Client: The target is the cysteine-rich CPCC domain-containing protein from Exiguobacterium: MKPNDPYYICPVCGCNKLEDPPYYEHFAGSNEICPCCGFEFGVDDFDCVEIDMKQLSDEEIIKQAHEIYRQNWINHQFRLFDPSKFRESEKSGNRLNVDVALKQLQRINCRT

The starting minibinder is: SEKEEIEKLLKEFSEKVKKAGKKINRAGVKEFYLKNRKLFKESKEFRRMYYKTMRELRDYFRALQ

A model of the two together, with the target as the first chain:
Amino acid sequence: MKPNDPYYICPVCGCNKLEDPPYYEHFAGSNEICPCCGFEFGVDDFDCVEIDMKQLSDEEIIKQAHEIYRQNWINHQFRLFDPSKFRESEKSGNRLNVDVALKQLQRINCRT
Amino acid sequence: SEKEEIEKLLKEFSEKVKKAGKKINRAGVKEFYLKNRKLFKESKEFRRMYYKTMRELRDYFRALQ
């Protein structure tokens, strides 16, 4: 892999270690799995949304699923799905360090 | 009908993925996407059935574990 090969950013947690884009055009999930939060693109998108999916666009459903999954990841104190993908300076045990997690969330513009 | 054509296409895709290995292969997913870009763009029914197919494939491979 070249030093300049693109990594993609997880839209759920802001991790910048994705090897494939989370979605191709028109929200076609790639089946990439974020090593940080564990979201599986093209699979978990519809598992997290229970209410009134018939009235929402695909984009709205997906964005809502991302928000729910993100909150769960935060509530579980930034637990890493695949800790082996993270440097020791980025993590404590199986949890992403708080300062790294906050940088990731800022990267995806999680506004309050 | 369009629904029947979509079901046949996704069944063929699903069988190809199952034959290719013991997990969903991202290269195969990309190939399917590129071949079917128009359906992904134009058909909400196709997109929803695609997501159902992907969840079923996940469950299939998990059951093999």

Consultant: All structures and binding effects discussed here are computed, not measured.

Client: Is the Arg47Glu design, mutated in helix 3, a weaker or stronger partner for the target?

Consultant: The starting binder has no reliable placement, so Arg47's contacts are unknown. The prediction is weaker. The mutant cannot be placed either, though added negative charge may suit this acidic target poorly. The start remains our reference, the best design so far.

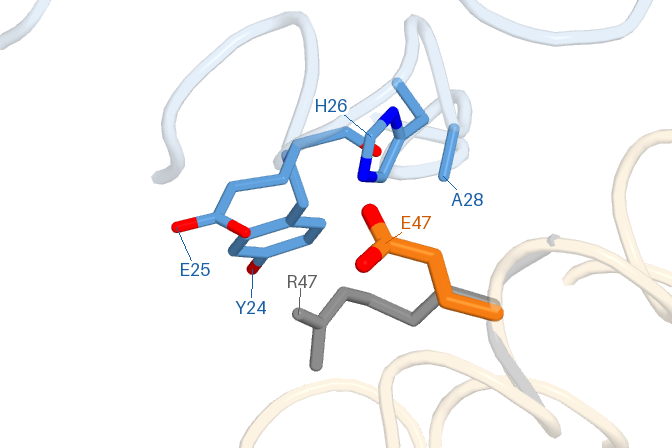
Arg47Glu near target Glu25 and His26, with the old binder laid onto the new pose (old side chain gray, new orange, target blue). These views use one predicted model apiece and draw its polar contacts as dashes; the text goes by what most predictions agree on, which may be fewer bonds.

Client: Up, down or flat: how does Arg58Lys, also in helix 3, affect binding?

Consultant: Arg58's partners are likewise unknown, and predicted binding is flat. Lys58 forms salt bridges with target Glu40 and Asp44 and touches Val43. Keeping the charge may explain the tie, and the reference stays.

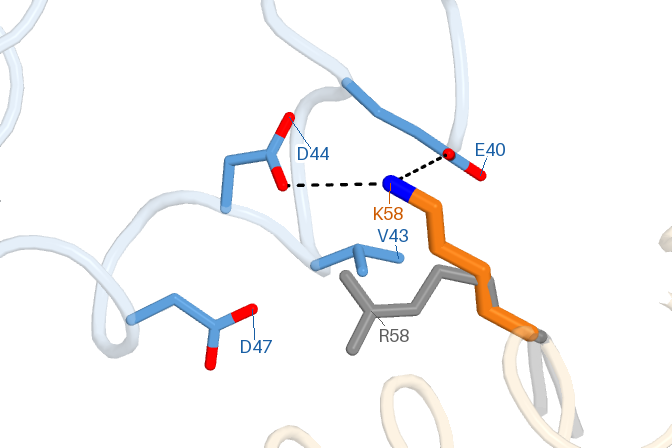
Arg58Lys with target Glu40, Val43, Asp44 and Asp47.

Client: Does Tyr51Trp, at another unplaced helix 3 position, make the binder stickier?

Consultant: No, about equally sticky in the model. There is still no dependable pose to interpret, and Tyr51 stays.

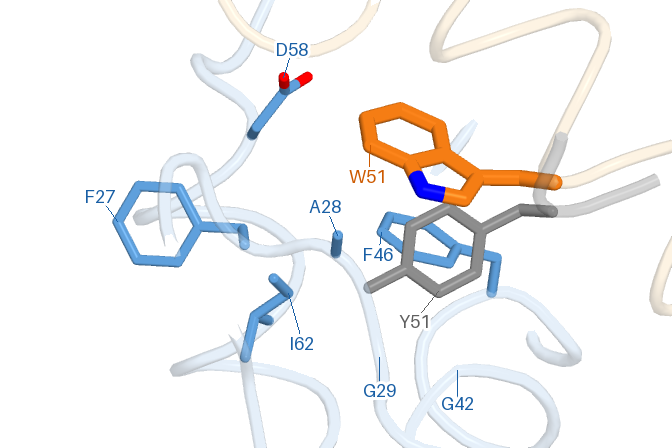
Tyr51Trp with target Phe27, Gly29, Gly42 and Phe46.

Client: Does Lys44Arg in helix 3 give better affinity than the reference has?

Consultant: Lys44 has no assignable contacts, but yes, predicted affinity is better. The binder now has a defined pose, although Arg44 only grazes target Asp58, which hardly explains the gain. This becomes the reference.

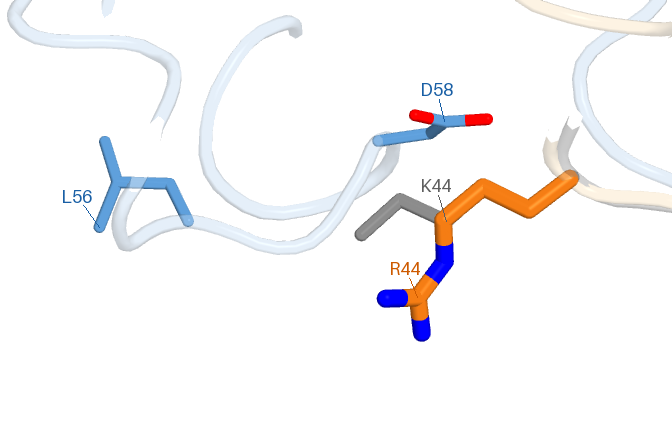
Lys44Arg with target Leu56 and Asp58.

Client: Weaker or stronger: the binder with Gly28Leu/Tyr51His?

Consultant: Gly28, in helix 2, makes no lasting contact, while Tyr51 hydrogen-bonds to the target's Phe27 backbone and rests against its Gly42 and Phe46. The pair is predicted to be far stronger and is carried forward. His51 keeps those contacts and adds a bond to the target's Gly29 backbone; Leu28 finds no steady partner. The smaller ring may fit better, but the mutations' effects cannot be separated.

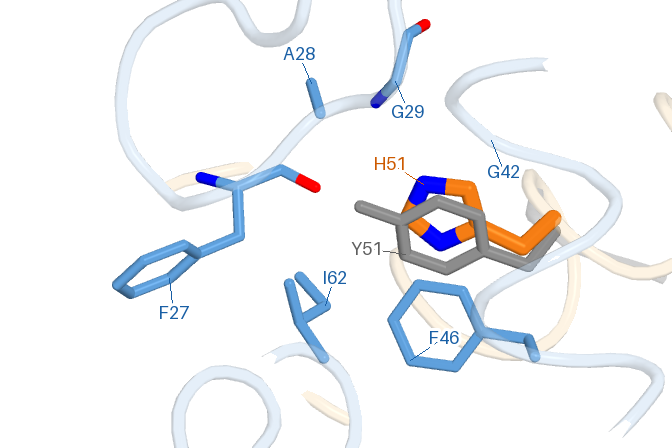
Tyr51His with target Phe27, Gly29, Gly42 and Phe46.

Client: Arg26Lys/His51Arg replaces that histidine and a helix 2 arginine paired with target Glu19, Asp20 and Glu32. Is it a weaker or stronger partner?

Consultant: Far weaker, the prediction says, so it is dropped. Lys26 loses the Glu19 salt bridge. Arg51 reaches target Asp58 but gives up both backbone bonds. Either loss could matter.

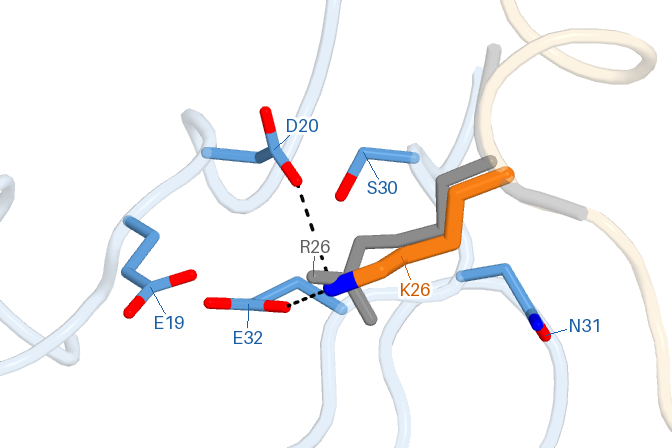
Arg26Lys with target Glu19, Asp20, Asn31 and Glu32.

Client: Does binding go up, down or stay flat with Val29Trp/Arg48Asn?

Consultant: Val29 in helix 2 sits against target Ser30, and Arg48 in helix 3 brushes target Met53, Asp58 and Ile61. Computed binding goes down, and the reference holds. Asn48 skims Asp58, while Trp29 lies on target Asn31, which binder Ile24 and Arg26 no longer pack against. The bulky ring may crowd out its neighbours.

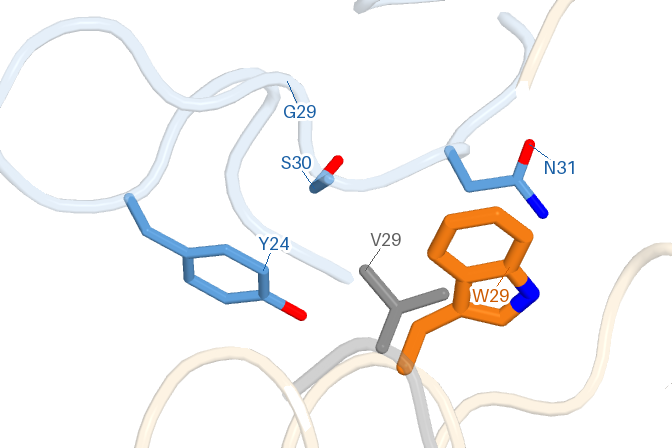
Val29Trp with target Tyr24, Ser30 and Asn31.

Client: Does His51Phe alone, replacing the ring bonded to target Phe27 and Gly29, make the binder stickier?

Consultant: No, it is modelled as far less sticky. Phe51 leans on target Phe27 and Ala28, and the pose shifts. A phenyl ring cannot make histidine's hydrogen bonds, which probably explains the loss. His51 stays.

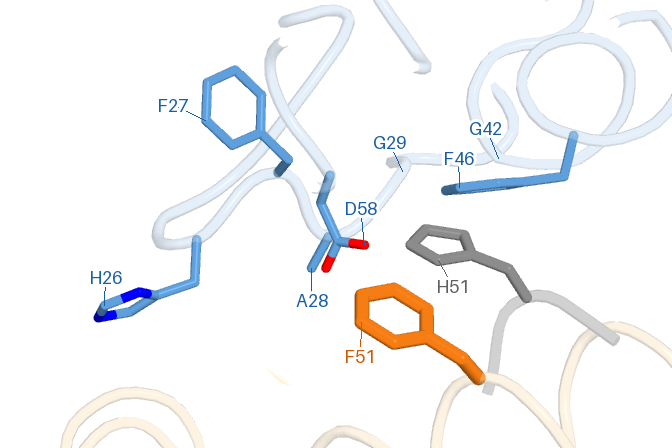
His51Phe with target Phe27, Ala28, Gly29 and Phe46.

Client: Does Lys41Gly/Arg48Leu improve on the reference's affinity?

Consultant: Lys41 in helix 2 rests on target His26, and Arg48 has only its glancing contacts. Yes, expected affinity is better, making this the new reference. Gly41 scarcely reaches His26, and Leu48 just brushes target Met53, so the contacts do not explain the improvement.

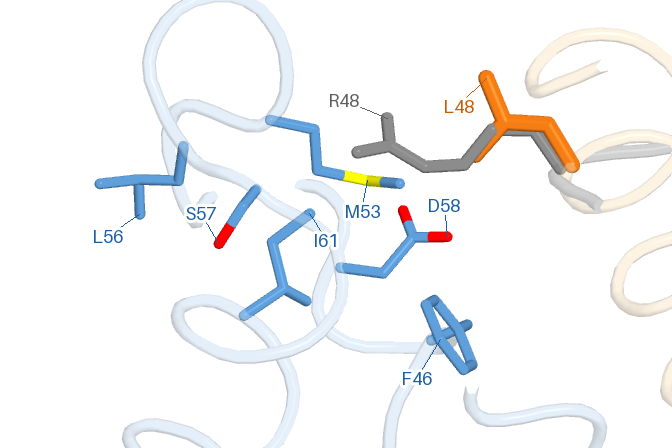
Arg48Leu with target Met53, Asp58 and Ile61.

Client: Weaker or stronger with Phe40Gln/Arg58Trp?

Consultant: Phe40 in helix 2 covers target Ala28, while Arg58 lies against target Val43 and pairs with Asp47. The prediction is far weaker, with no trustworthy pose, and neither mutation is kept. Removing a hydrophobic contact, a salt bridge or both may be responsible.

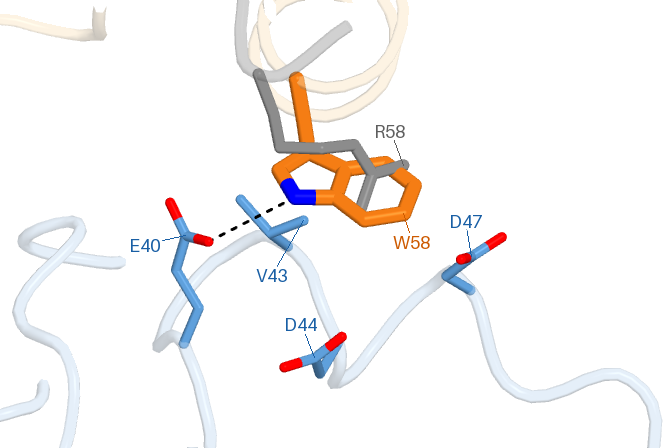
Arg58Trp with target Val43, Asp44 and Asp47.

Client: His51Trp puts a larger ring where histidine bonds to the target backbone. Is that a weaker or stronger partner?

Consultant: Far weaker, as modelled, so the reference stands. Trp51 touches target Phe46 and Asp58 but makes neither backbone bond. Tryptophan has a hydrogen-bond donor, but its bulk presumably keeps that donor out of position.

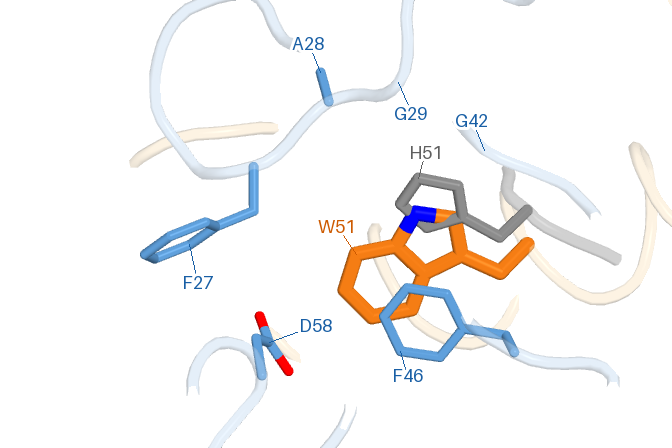
His51Trp with target Phe27, Gly29, Phe46 and Asp58.

Client: Up, down or flat for Tyr33Arg/His51Met?

Consultant: Tyr33 in helix 2 lies against target Tyr24 and Glu25, hydrogen-bonding to the glutamate's backbone and side chain; His51 holds its backbone pair. Predicted binding goes sharply down, and the design is set aside. It has no reliable placement, perhaps because two anchoring points change at once.

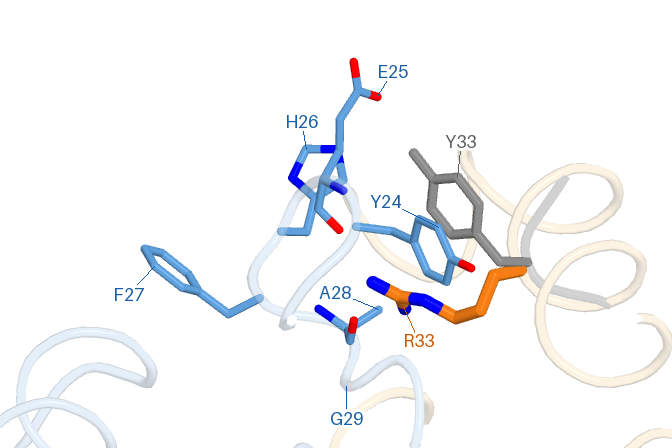
Tyr33Arg near target Tyr24 and Glu25, with the variant laid onto the earlier design's pose.

Client: Does Ala20Lys/Leu48Arg make the binder stickier?

Consultant: Ala20 in helix 1 has no steady partner, and Leu48 only grazes target Met53. No, the prediction is about equally sticky, so the reference is unchanged. Lys20 also stays unengaged. Arg48 bonds to the backbone of target Met53 and Leu56 and pairs with Asp58, but binder Arg44 loses its own Asp58 bridge. The arginines may simply compete.

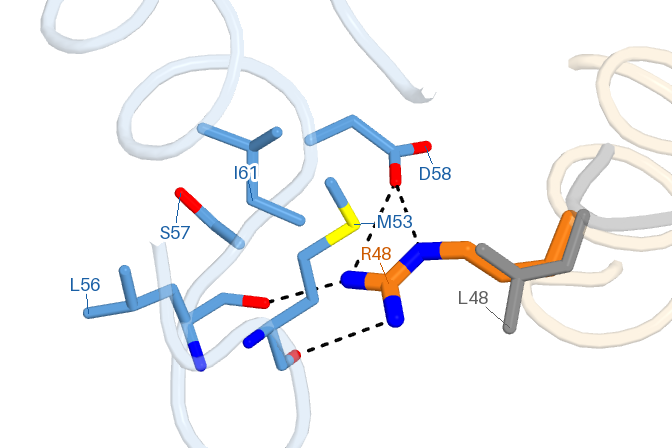
Leu48Arg with target Met53, Leu56 and Asp58.

Client: Tyr33Val/His51Ser shrinks the residues bonded to target Glu25, Phe27 and Gly29. Is affinity better than the reference's?

Consultant: No, computed affinity is much poorer, and both are discarded. Val33 touches target Tyr24 and Ala28 without bonding to Glu25. Ser51 touches target Phe46 and bonds to the Gly42 backbone instead. These contacts apparently cannot replace the original hydrogen bonds.

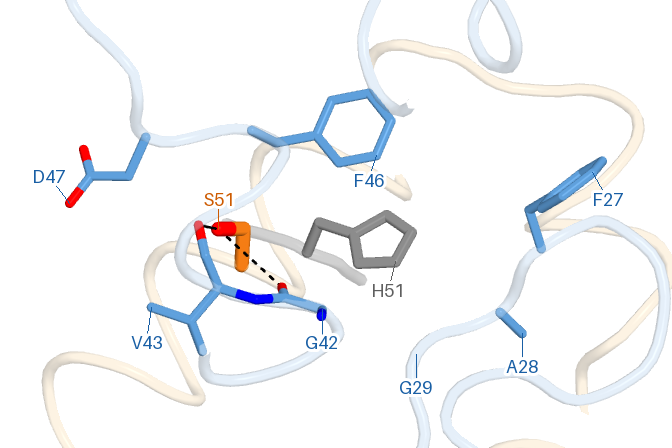
His51Ser with target Phe27, Gly29, Gly42 and Phe46.

Client: Phe40Met/His51Gln changes the ring on target Ala28 along with the backbone-bonding histidine. Weaker or stronger?

Consultant: Far weaker by prediction, so the reference remains. Met40 still covers Ala28, but Gln51 keeps only target Phe46, and binder Tyr50 and Arg55 lose their bonds to the target backbone. Polarity alone seems insufficient at position 51, though Met40 may share the blame.

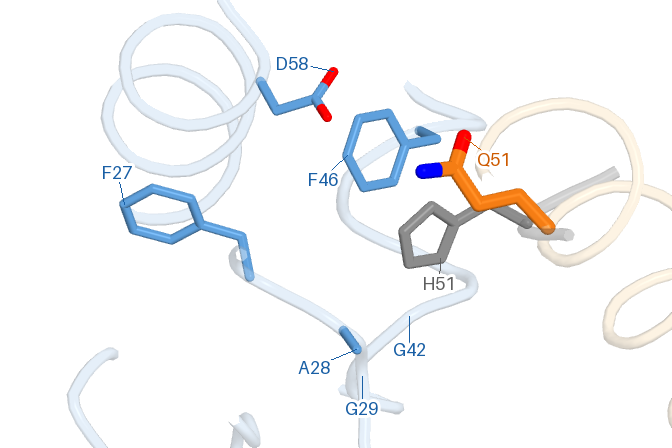
His51Gln with target Phe27, Ala28, Gly29 and Phe46.

Client: Is Ile24Ser/His51Tyr a weaker or stronger partner?

Consultant: Ile24, in a binder loop, touches target Asn31, and His51 bridges target Phe27 and Gly29. The modelled result is far weaker and is not kept. Ser24 has no stable contact, while Tyr51 rests on target Phe46 and bonds to Asp58 rather than the backbone. Both changes may contribute.

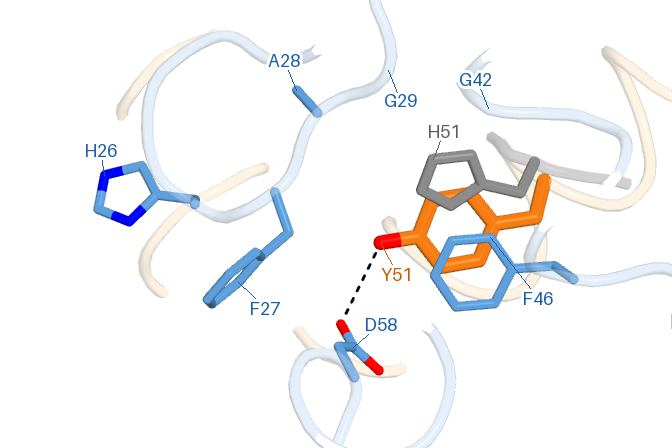
His51Tyr with target Phe27, Gly29, Phe46 and Asp58.

Client: Which design is best overall?

Consultant: The one carrying Gly28Leu/Lys41Gly/Lys44Arg/Arg48Leu/Tyr51His. It has a confidently modelled interface and is predicted to bind far better than the start: SEKEEIEKLLKEFSEKVKKAGKKINRALVKEFYLKNRKLFGESREFRLMYHKTMRELRDYFRALQ

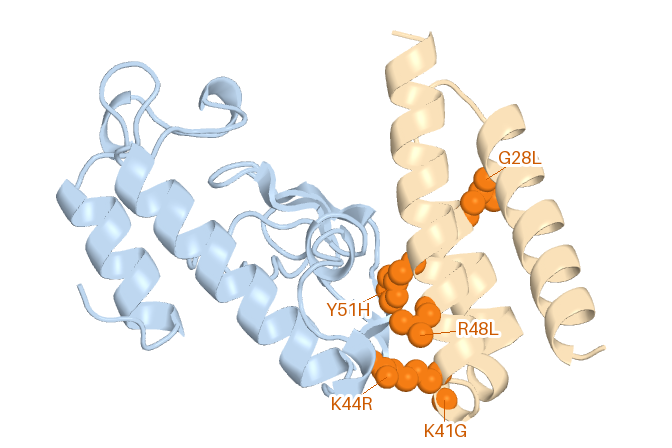
The final complex, with the target pale blue, the binder pale orange and side chains that differ from the start as orange spheres.

Client: What does this target want from a binder?

Consultant: The predictions favor histidine at binder position 51, a compact polar ring that bonds to the backbone of target Phe27 and Gly29 while resting on Gly42 and Phe46. Every design that replaces it fares far worse, although only phenylalanine and tryptophan replace it without another mutation. Around it, the model places aromatic side chains: binder Tyr33 on target Tyr24 and Glu25, and binder Phe40 and Tyr50 on target Ala28. Binder Ile24, Val29 and Met54 add nonpolar packing along target Ser30 and Asn31.

They also favor arginines facing the target's acids: Arg26 with Glu19, Asp20 and Glu32; Arg37 with Glu25; Arg44 and Arg47 with Asp58; and Arg55 and Arg58 with Asp47. They argue against an acid at binder position 47 and, less certainly because the mutations come in pairs, against tryptophan at 29 or 58 and against replacing Tyr33. An extra salt bridge is expected to offer little when it only takes over a neighbour's partner.